Target, a Pseudomonas protein containing a TetR family transcriptional regulator C-terminal domain: MAVVAQRYTHRFREELLSIEGQHAKAPDRLTAYAALFERTFAKDRRLCVCGMLGAESDSLPDAVVSEVERFFKVNLDWLTLVVADGQRAALITSNSTPEALAEAFLCALEGSMMVGRGMRSSRGPAEVGNTFLSTVLT

Starting binder, a nanobody (VHH) of 118 residues: QVQLVESGGGLVQPGGSLRLSCVDSRSTLSKSMNNWYRQAPGKERELVAALFLDGFTLYADSVKGRFTISRDNAKNTVYLQMRDLKPEDTAVYYCNLRLKDGRLADPWGQGTQVTVSS

Predicted starting complex, target first:
């Protein structure tokens, strides 16, 4: 379990840098992140492994909990930077702190998979994430 | 206002070394993500090296083992140490600094030219 979380963290570090190389503007980077989230986790299971492990953290070894925390921190740190860039450029109109908005966005992506699975919906992180973004993008 | 200044470029022979510097006189680098990009003539800008907020480093495959990104928080400086330089490393090198607070402008500057030629 800790090794699985480590592999997702490493994969995401590379994918986040790839998104930066491919897209200059914050809205495009956030849209690409939602798509990354979907193609990574929205396979037959349609669940984020780190989200599932996080939900059970009280019953897991410390090593697993630490790796899940690292996965989320790496992603939230990057998303915070992207949101901050977007607010600076007036491409994002929210008055929330970049940290709060980034966390809300990630929660929407995580929640989209849980709710979608419960509803047997075909909507996933990409579509739900873009809906979220439409409420804050200029 | 954030002002980034890249320096340390120049003309060097294949196999040589250079150390690029990126200085920010206004911000605290320990709370920033620092990247180096390069752009060769007629090519798109590509990522060379990244230093994540938690200190983790990643490198493009083309420079792995030859380039090292680091920072000196006391000097507010990010470095790119380049060793075993090759002609294909010829490019303008840009540093990129991003802060969590979102109020610092970080436009691409002029960069610093590295030319690897005999």
């Amino acid at each position: 379990m800790a090794v699985v979380a480590q592999r997702y963290t490493h994969r995401f570090r590379e994918e986040l840098l790839s998104i930066e190389g491919q897209h200059a503007k914050a809205p495009d980077r956030l849209t690409a992140y939602a798509a990354l989230f979907e193609r990574t986790f929205a396979k037959d299971r349609r669940l984020c492994v780190c989200g599932m492990l996080g939900a059970e953290s009280d019953s897991l070894p410390d090593a697993v909990v630490s790796e899940v925390e690292r996965f989320f921190k790496v992603n939230l740190d990057w998303l915070t930077l992207v949101v901050a860039d977007g607010q600076r450029a007036a491409l994002i109109t929210s008055n929330s702190t970049p940290e709060a908005l980034a966390e809300a966005f990630l929660c929407a992506l995580e929640g989209s998979m849980m709710v979608g699975r419960g509803m047997r919906s075909s909507r996933g992180p990409a579509e739900v994430g873009n809906t979220f973004l439409s409420t804050v993008l200029t | 206002q954030v002002q980034l200044v890249e320096s340390g470029g120049g003309l060097v022979q294949p196999g040589g070394s250079l150390r690029l510097s990126c200085v920010d006189s206004r911000s605290t680098l320990s709370k920033s993500m620092n990247n180096w990009y390069r752009q060769a003539p007629g090519k798109e800008r590509e990522l060379v090296a990244a230093l994540f907020l938690d200190g983790f480093t990643l490198y493009a495959d083309s420079v792995k083992g030859r380039f090292t990104i680091s920072r000196d928080n006391a000097k507010n400086t990010v470095y790119l140490q380049m060793r075993d330089l090759k002609p294909e490393d010829t490019a303008v090198y840009y540093c990129n600094l991003r802060l969590k607070d979102g109020r610092l402008a970080d436009p691409w500057g002029q960069g610093t030219q590295v030319t690897v030629s005999s």

The site lay on the target's helices, with the hydrophobic Leu16, Leu17, Trp78 and Leu81 among the charged Arg13, Glu14, Glu20, Asp77, Asp85 and Arg88. The starting binder met it with all three CDR loops and some framework residues. Numbering runs sequentially along each chain and follows no antibody scheme. All structures and effects on binding described here were computed, not measured. Each trial was built on, and compared with, the best design so far, called the reference.

Trial 1 changed phenylalanine 52 to glutamine in CDR2 and glycine 102 to phenylalanine in CDR3. Phe52 had rested against the target's Arg13 and Leu17, while Gly102 only grazed its Ala84 and Arg88. When it came to this pair, predicted binding got worse, and the starting design remained the reference. The variant had no reliable bound structure, so its contacts could not be read. Losing an aromatic contact or forcing a large ring into a glycine's place could each have been responsible.

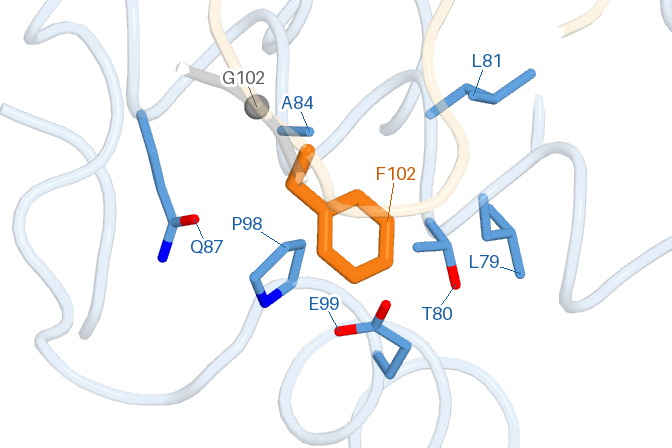
Glycine 102 to phenylalanine, overlaid on the earlier design's pose near the target's Leu81, Ala84, Gln87 and Pro98, with the old side chain gray, the new one orange and target residues blue. These views use one predicted model apiece and draw its polar contacts as dashes; the text goes by what most predictions agree on, which may be fewer bonds.

Trial 2 changed leucine 58 to alanine in CDR2, where the leucine had lain against the target's Arg13, Glu14 and Leu17. Grafting this mutation onto the reference improved its predicted grip, and the variant became the new reference. Ala58 only brushed Glu14 and Leu17. The binder's Ala50 and Phe52 lost their packing on Leu17, while its Leu53 gained the target's Leu81. The smaller side chain may have let CDR2 settle differently against the helices, though the contacts alone did not account for the gain.

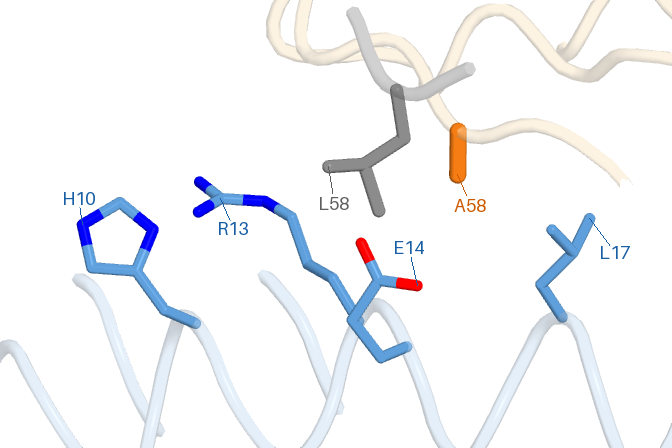
Leucine 58 to alanine, with the target's Arg13, Glu14 and Leu17.

Trial 3 changed leucine 53 to phenylalanine, at a CDR2 position in contact with the target's Asp77 and Leu81. With this mutation, the modelled binder held the target less firmly, and Leu53 was kept. Phe53 touched the same residues, so the contacts offered no explanation. Possibly the broad, rigid ring fitted this spot less well than a branched aliphatic side chain.

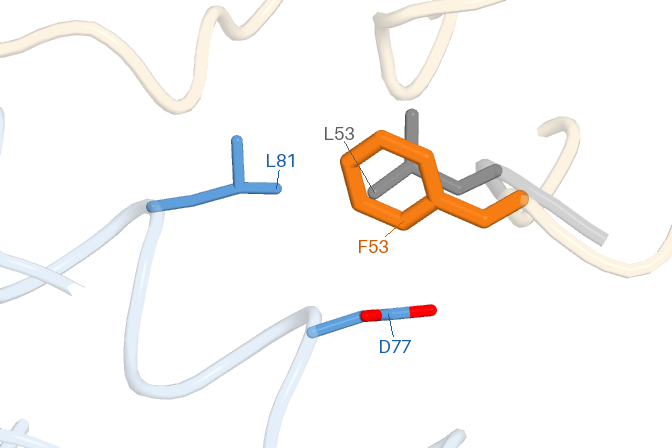
Leucine 53 to phenylalanine, with the target's Asp77 and Leu81.

Trial 4 changed glycine 102 to proline, at the CDR3 position that lightly touched the target's Ala84 and Arg88. What happened to predicted binding was that it went up, and Pro102 joined the reference. The proline nestled against the target's Ala84 and Pro98, and its backbone hydrogen-bonded to Arg88. Elsewhere, the binder's Met33 gained contact with Glu20, its Asp54 reached Val74, and its Arg98 formed a hydrogen bond to the backbone of the target's Leu81. Proline restricts a backbone that glycine leaves flexible, so it probably steadied the loop while adding a compact nonpolar surface.

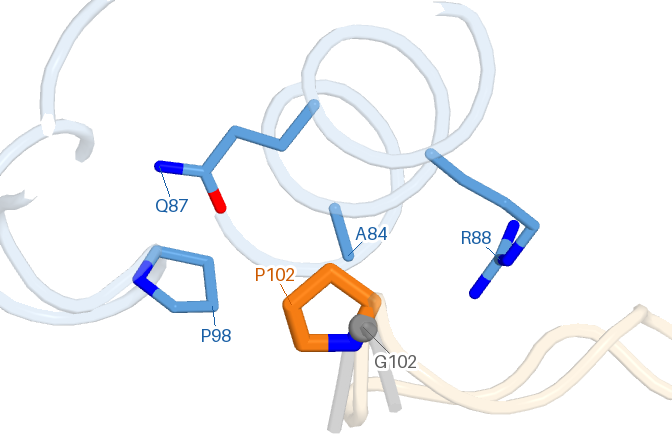
Glycine 102 to proline, with the target's Ala84, Gln87, Arg88 and Pro98.

Trial 5 changed alanine 50 to tryptophan and leucine 53 to arginine, both in CDR2. Ala50 had been in faint contact with the target's Leu17, and Leu53 had leaned on its Asp77 and Leu81. For this variant, predicted binding deteriorated sharply, and neither mutation was kept. Trp50 pressed against the target's Leu16, Leu17, Glu20 and Trp78, and Arg53 formed a salt bridge with Asp77 but left Leu81. Meanwhile the binder's Met33 lost Glu20 and Trp78, and its Asn35 lost a hydrogen bond to Glu20. The tryptophan may have crowded out these CDR1 contacts, although its effect could not be separated from the arginine's.

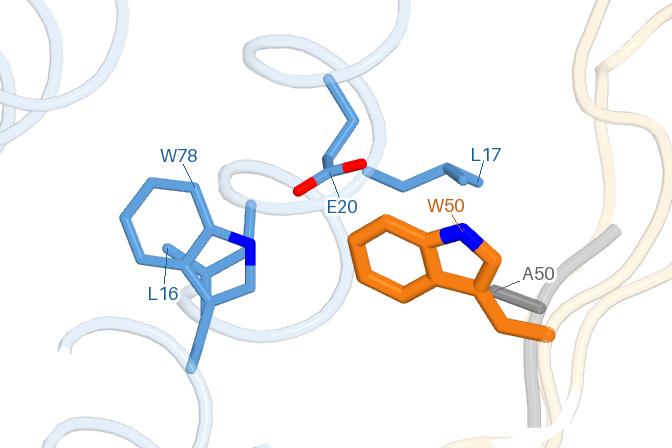
Alanine 50 to tryptophan, with the target's Leu16, Leu17, Glu20 and Trp78.

Trial 6 changed arginine 98 to glutamine, aspartate 101 to glycine and proline 102 to isoleucine, all in CDR3. Arg98 had formed salt bridges with the target's Glu20 and Asp85 and both touched and hydrogen-bonded to Leu81, despite lying near the positive Arg29. The backbones of Asp101 and Pro102 had bonded to the target's Arg88, and Pro102 had also covered Ala84 and Pro98. When it came to these mutations, predicted binding got far worse, and the reference stood. No trustworthy complex emerged. Removing a charge between acidic target residues while loosening the loop was a plausible cause, but no single mutation could be blamed.

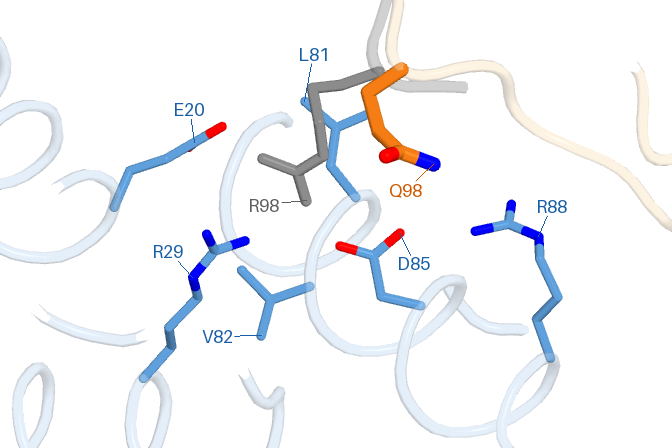
Arginine 98 to glutamine, overlaid on the earlier design's pose near the target's Glu20, Arg29, Leu81 and Asp85.

Trial 7 changed phenylalanine 52 to tyrosine. In the reference, this CDR2 ring sat against the target's Arg13 and Leu16. Grafting the tyrosine onto the reference loosened its predicted grip, so Phe52 stayed. Tyr52 merely skimmed the target's Arg13, Leu17, Glu20 and Trp78. As in trial 5, the binder's Met33 lost Glu20 and Trp78, and its Asn35 lost the bond to Glu20. This partly hydrophobic spot probably had little room for an added hydroxyl.

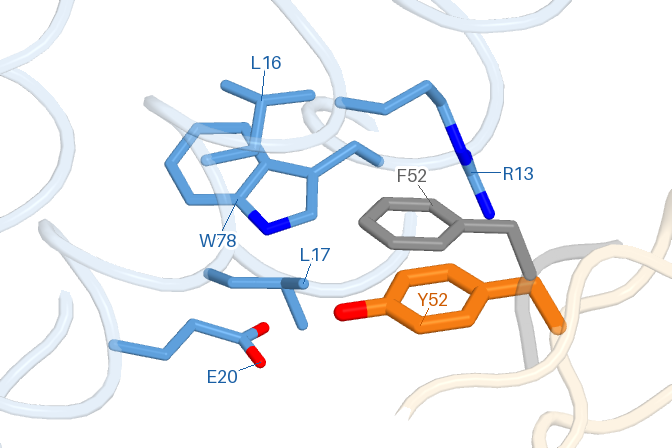
Phenylalanine 52 to tyrosine, with the target's Arg13, Leu16, Leu17, Glu20 and Trp78.

Trial 8 changed phenylalanine 56 to isoleucine in CDR2 and leucine 99 to phenylalanine in CDR3. Phe56 had lain along the target's Arg13, and the backbone of Leu99 had hydrogen-bonded to its Arg88. With both mutations, the binder was predicted to hold the target about as firmly, and the reference did not change. Both interactions survived, though the binder's Asp54 lost Val74. Isoleucine could apparently cover the arginine's aliphatic stem as the ring had, and a backbone bond need not depend on the side chain.

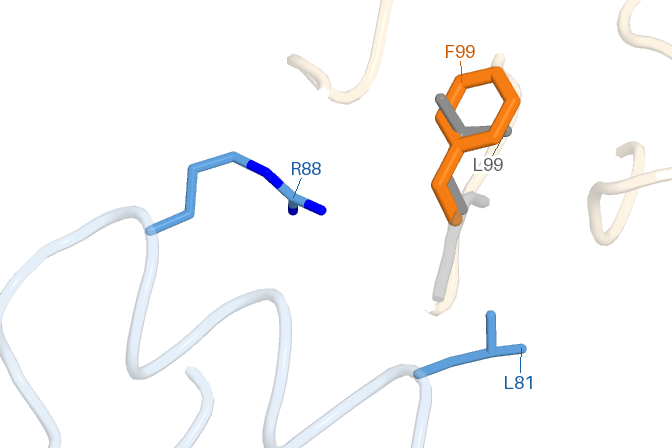
Leucine 99 to phenylalanine, with the target's Leu81 and Arg88.

Trial 9 changed leucine 53 to asparagine, phenylalanine 56 to alanine and aspartate 101 to threonine. The old residues had contacted, respectively, the target's Asp77 and Leu81, its Arg13, and, through the backbone, its Arg88. What happened to computed binding was that it went down, and the variant was dropped. Ala56 and Thr101 preserved the contacts at their positions, but Asn53 left Leu81 and only grazed Asp77. The binder's Pro102 gained packing on Gln87 and Arg88, while several contacts gained in trial 4 disappeared. Reduced hydrophobic cover in CDR2 was a possible cause, though no mutation was isolated.

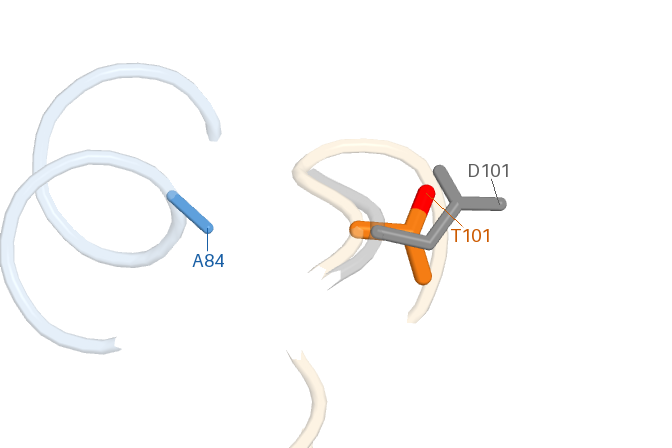
Aspartate 101 to threonine, with the target's Ala84.

Trial 10 changed phenylalanine 56 to isoleucine and, in CDR3, alanine 105 to serine. Phe56 had rested on the target's Arg13, and Ala105 had just reached its Arg88. For this variant, binding to the target probably persisted about unchanged, and the reference was retained. The new residues made the same contacts as the old. The binder's Asp54 lost Val74 and its Pro102 lost the backbone bond to Arg88, which suggested that neither interaction was decisive.

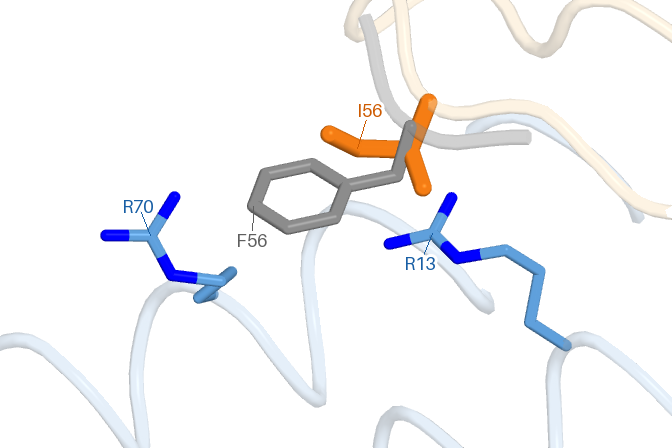
Phenylalanine 56 to isoleucine, with the target's Arg13 and Arg70.

Trial 11 changed aspartate 106 to serine in CDR3. The aspartate had formed a salt bridge with the target's Arg88 while sitting near the like-charged Asp85. When it came to this mutation, predicted binding stayed roughly where it was, and Asp106 was kept. Ser106 touched and hydrogen-bonded to Arg88, with small gains and losses elsewhere. Giving up an attraction and relieving a repulsion may have cancelled out.

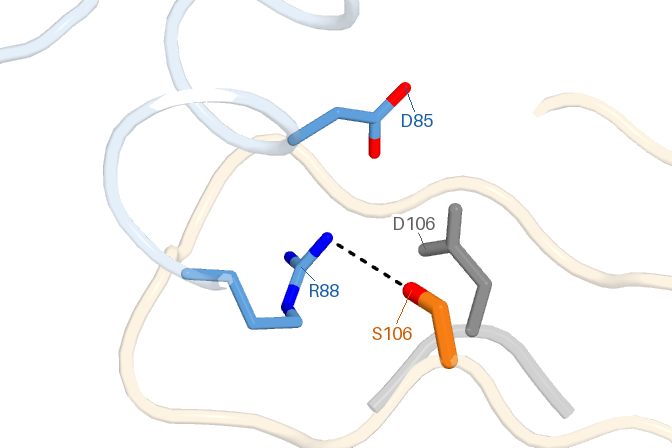
Aspartate 106 to serine, with the target's Asp85 and Arg88.

Trial 12 changed phenylalanine 56 to isoleucine, leucine 99 to phenylalanine and, also in CDR3, leucine 104 to tyrosine. Phe56 had contacted the target's Arg13, and both leucines had made backbone hydrogen bonds to its Arg88. Grafting these mutations onto the reference improved its predicted grip, and all three were carried forward. Ile56 stayed on Arg13 and Tyr104 kept the bond to Arg88, while Phe99 only brushed the target's Leu81, Ala84 and Arg88. Trial 8 had differed only in lacking Tyr104, which pointed to the tyrosine as the source of the gain in this combination. It made no new target contact, so any benefit may have come through the shape of the loop.

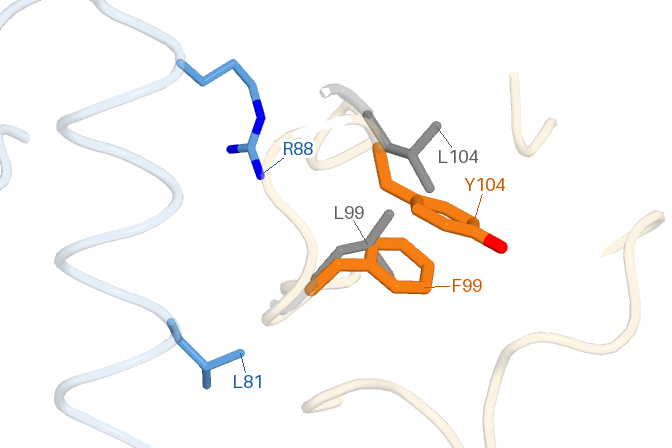
Leucine 99 to phenylalanine and leucine 104 to tyrosine, with the target's Leu81 and Arg88.

Trial 13 changed leucine 29 to isoleucine, at a CDR1 position with no consistent target contact. With this mutation, the modelled binder held the target about as firmly, and Leu29 remained. Ile29 also stayed clear of the target, so a conservative swap there probably had little to act on.

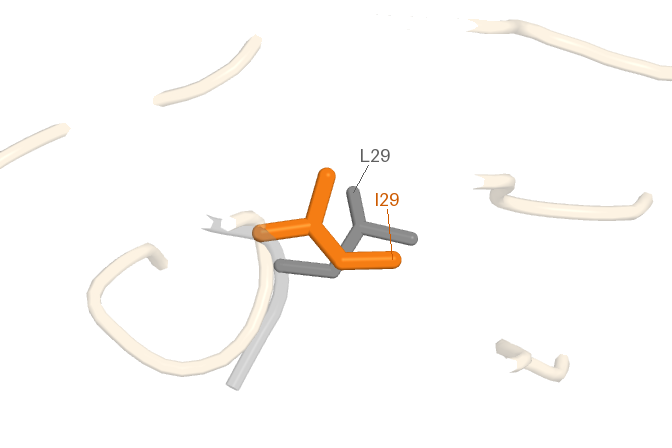
Leucine 29 to isoleucine, with no target residue near enough to be drawn.

Trial 14 changed threonine 57 to proline in CDR2 and alanine 105 to serine in CDR3. The old residues had lightly touched the target's Arg13 and Arg88, respectively. What happened to predicted binding was that it went up, and this variant became the reference. Both contacts remained faint, and the binder's Lys100 lost its packing on Asp77 while retaining the salt bridge, so the contacts did not explain the gain. Ser105 had been part of a neutral pair in trial 10, making a stiffening of CDR2 by Pro57 plausible, but the proline was never tried alone.

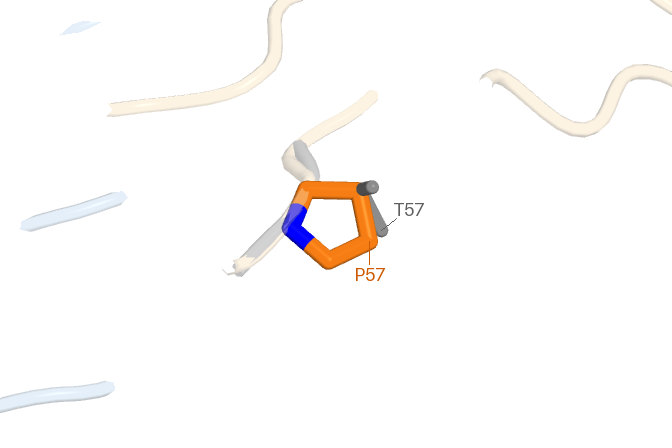
Threonine 57 to proline, with no target residue near enough to be drawn.

Trial 15 changed alanine 58 to leucine, arginine 98 to alanine and serine 105 to proline. Ala58 had by then settled against the target's Arg13 and Leu17. Arg98 had touched Glu20 and Leu81 and formed a salt bridge with Glu20, still near Arg29, and Ser105 had grazed Arg88. For this variant, predicted binding deteriorated greatly, and the mutations were discarded. Leu58 contacted the target's Arg13 and Glu14, Ala98 retained only Leu81, and Pro105 still grazed Arg88. The binder's Met33 also lost Glu20. The missing salt bridge and the return of the leucine disfavored in trial 2 were both likely contributors, though their shares were unknown.

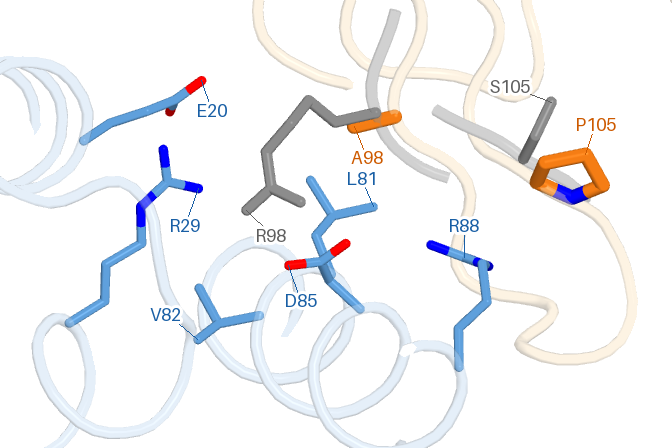
Arginine 98 to alanine and serine 105 to proline, with the target's Glu20, Arg29, Leu81, Asp85 and Arg88.

The best design overall came from trial 14. It differed from the start by Ile56, Pro57, Ala58, Phe99, Pro102, Tyr104 and Ser105, was predicted to bind far better, and had a confidently modelled interface.

Its sequence was: QVQLVESGGGLVQPGGSLRLSCVDSRSTLSKSMNNWYRQAPGKERELVAALFLDGIPAYADSVKGRFTISRDNAKNTVYLQMRDLKPEDTAVYYCNLRFKDPRYSDPWGQGTQVTVSS

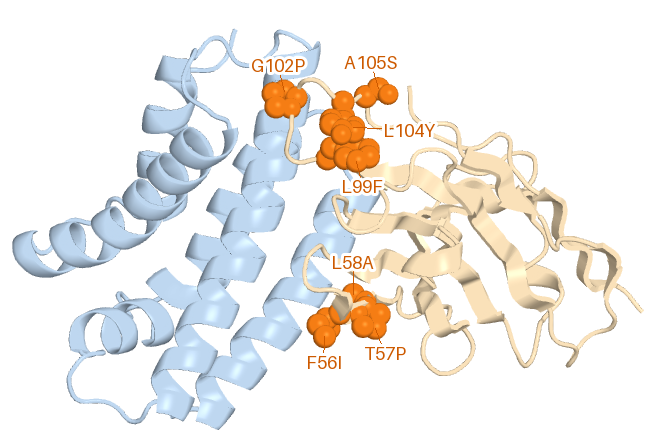
The whole final complex, with the target pale blue, the binder pale orange and side chains that differ from the start shown as orange spheres.

The predictions favored a binder that covered the target's hydrophobic residues with closely fitting nonpolar side chains: Met33 on Trp78 and Leu81, Leu47 on Leu17, Phe52 on Leu16 and Arg13, and Leu53 on Leu81. They preferred a small alanine at binder position 58 and a proline at 102, against the target's Ala84 and Pro98. Position 56 accepted either phenylalanine or isoleucine. Tyr104 and, less certainly, Pro57 seemed to help indirectly.

Around this core, the favored designs complemented the target's charges. The binder's Arg98 and Asn35 met Glu20, its Lys100 met Asp77, its Asp54 met Arg13, and its framework Lys64 met Glu14. The target's Arg88 was held by the CDR3 backbone and by Asp106, where serine served about as well.

The predictions argued against tyrosine at binder position 52, phenylalanine at 53 and leucine at 58. On the weaker evidence of combined mutations, they also discouraged tryptophan at 50, polar or charged residues at 52 and 53, large side chains at 102, and removal of Arg98. New contacts were no guarantee of better predicted binding, particularly when they came at the expense of those that Met33 and Asn35 made with the target's Glu20.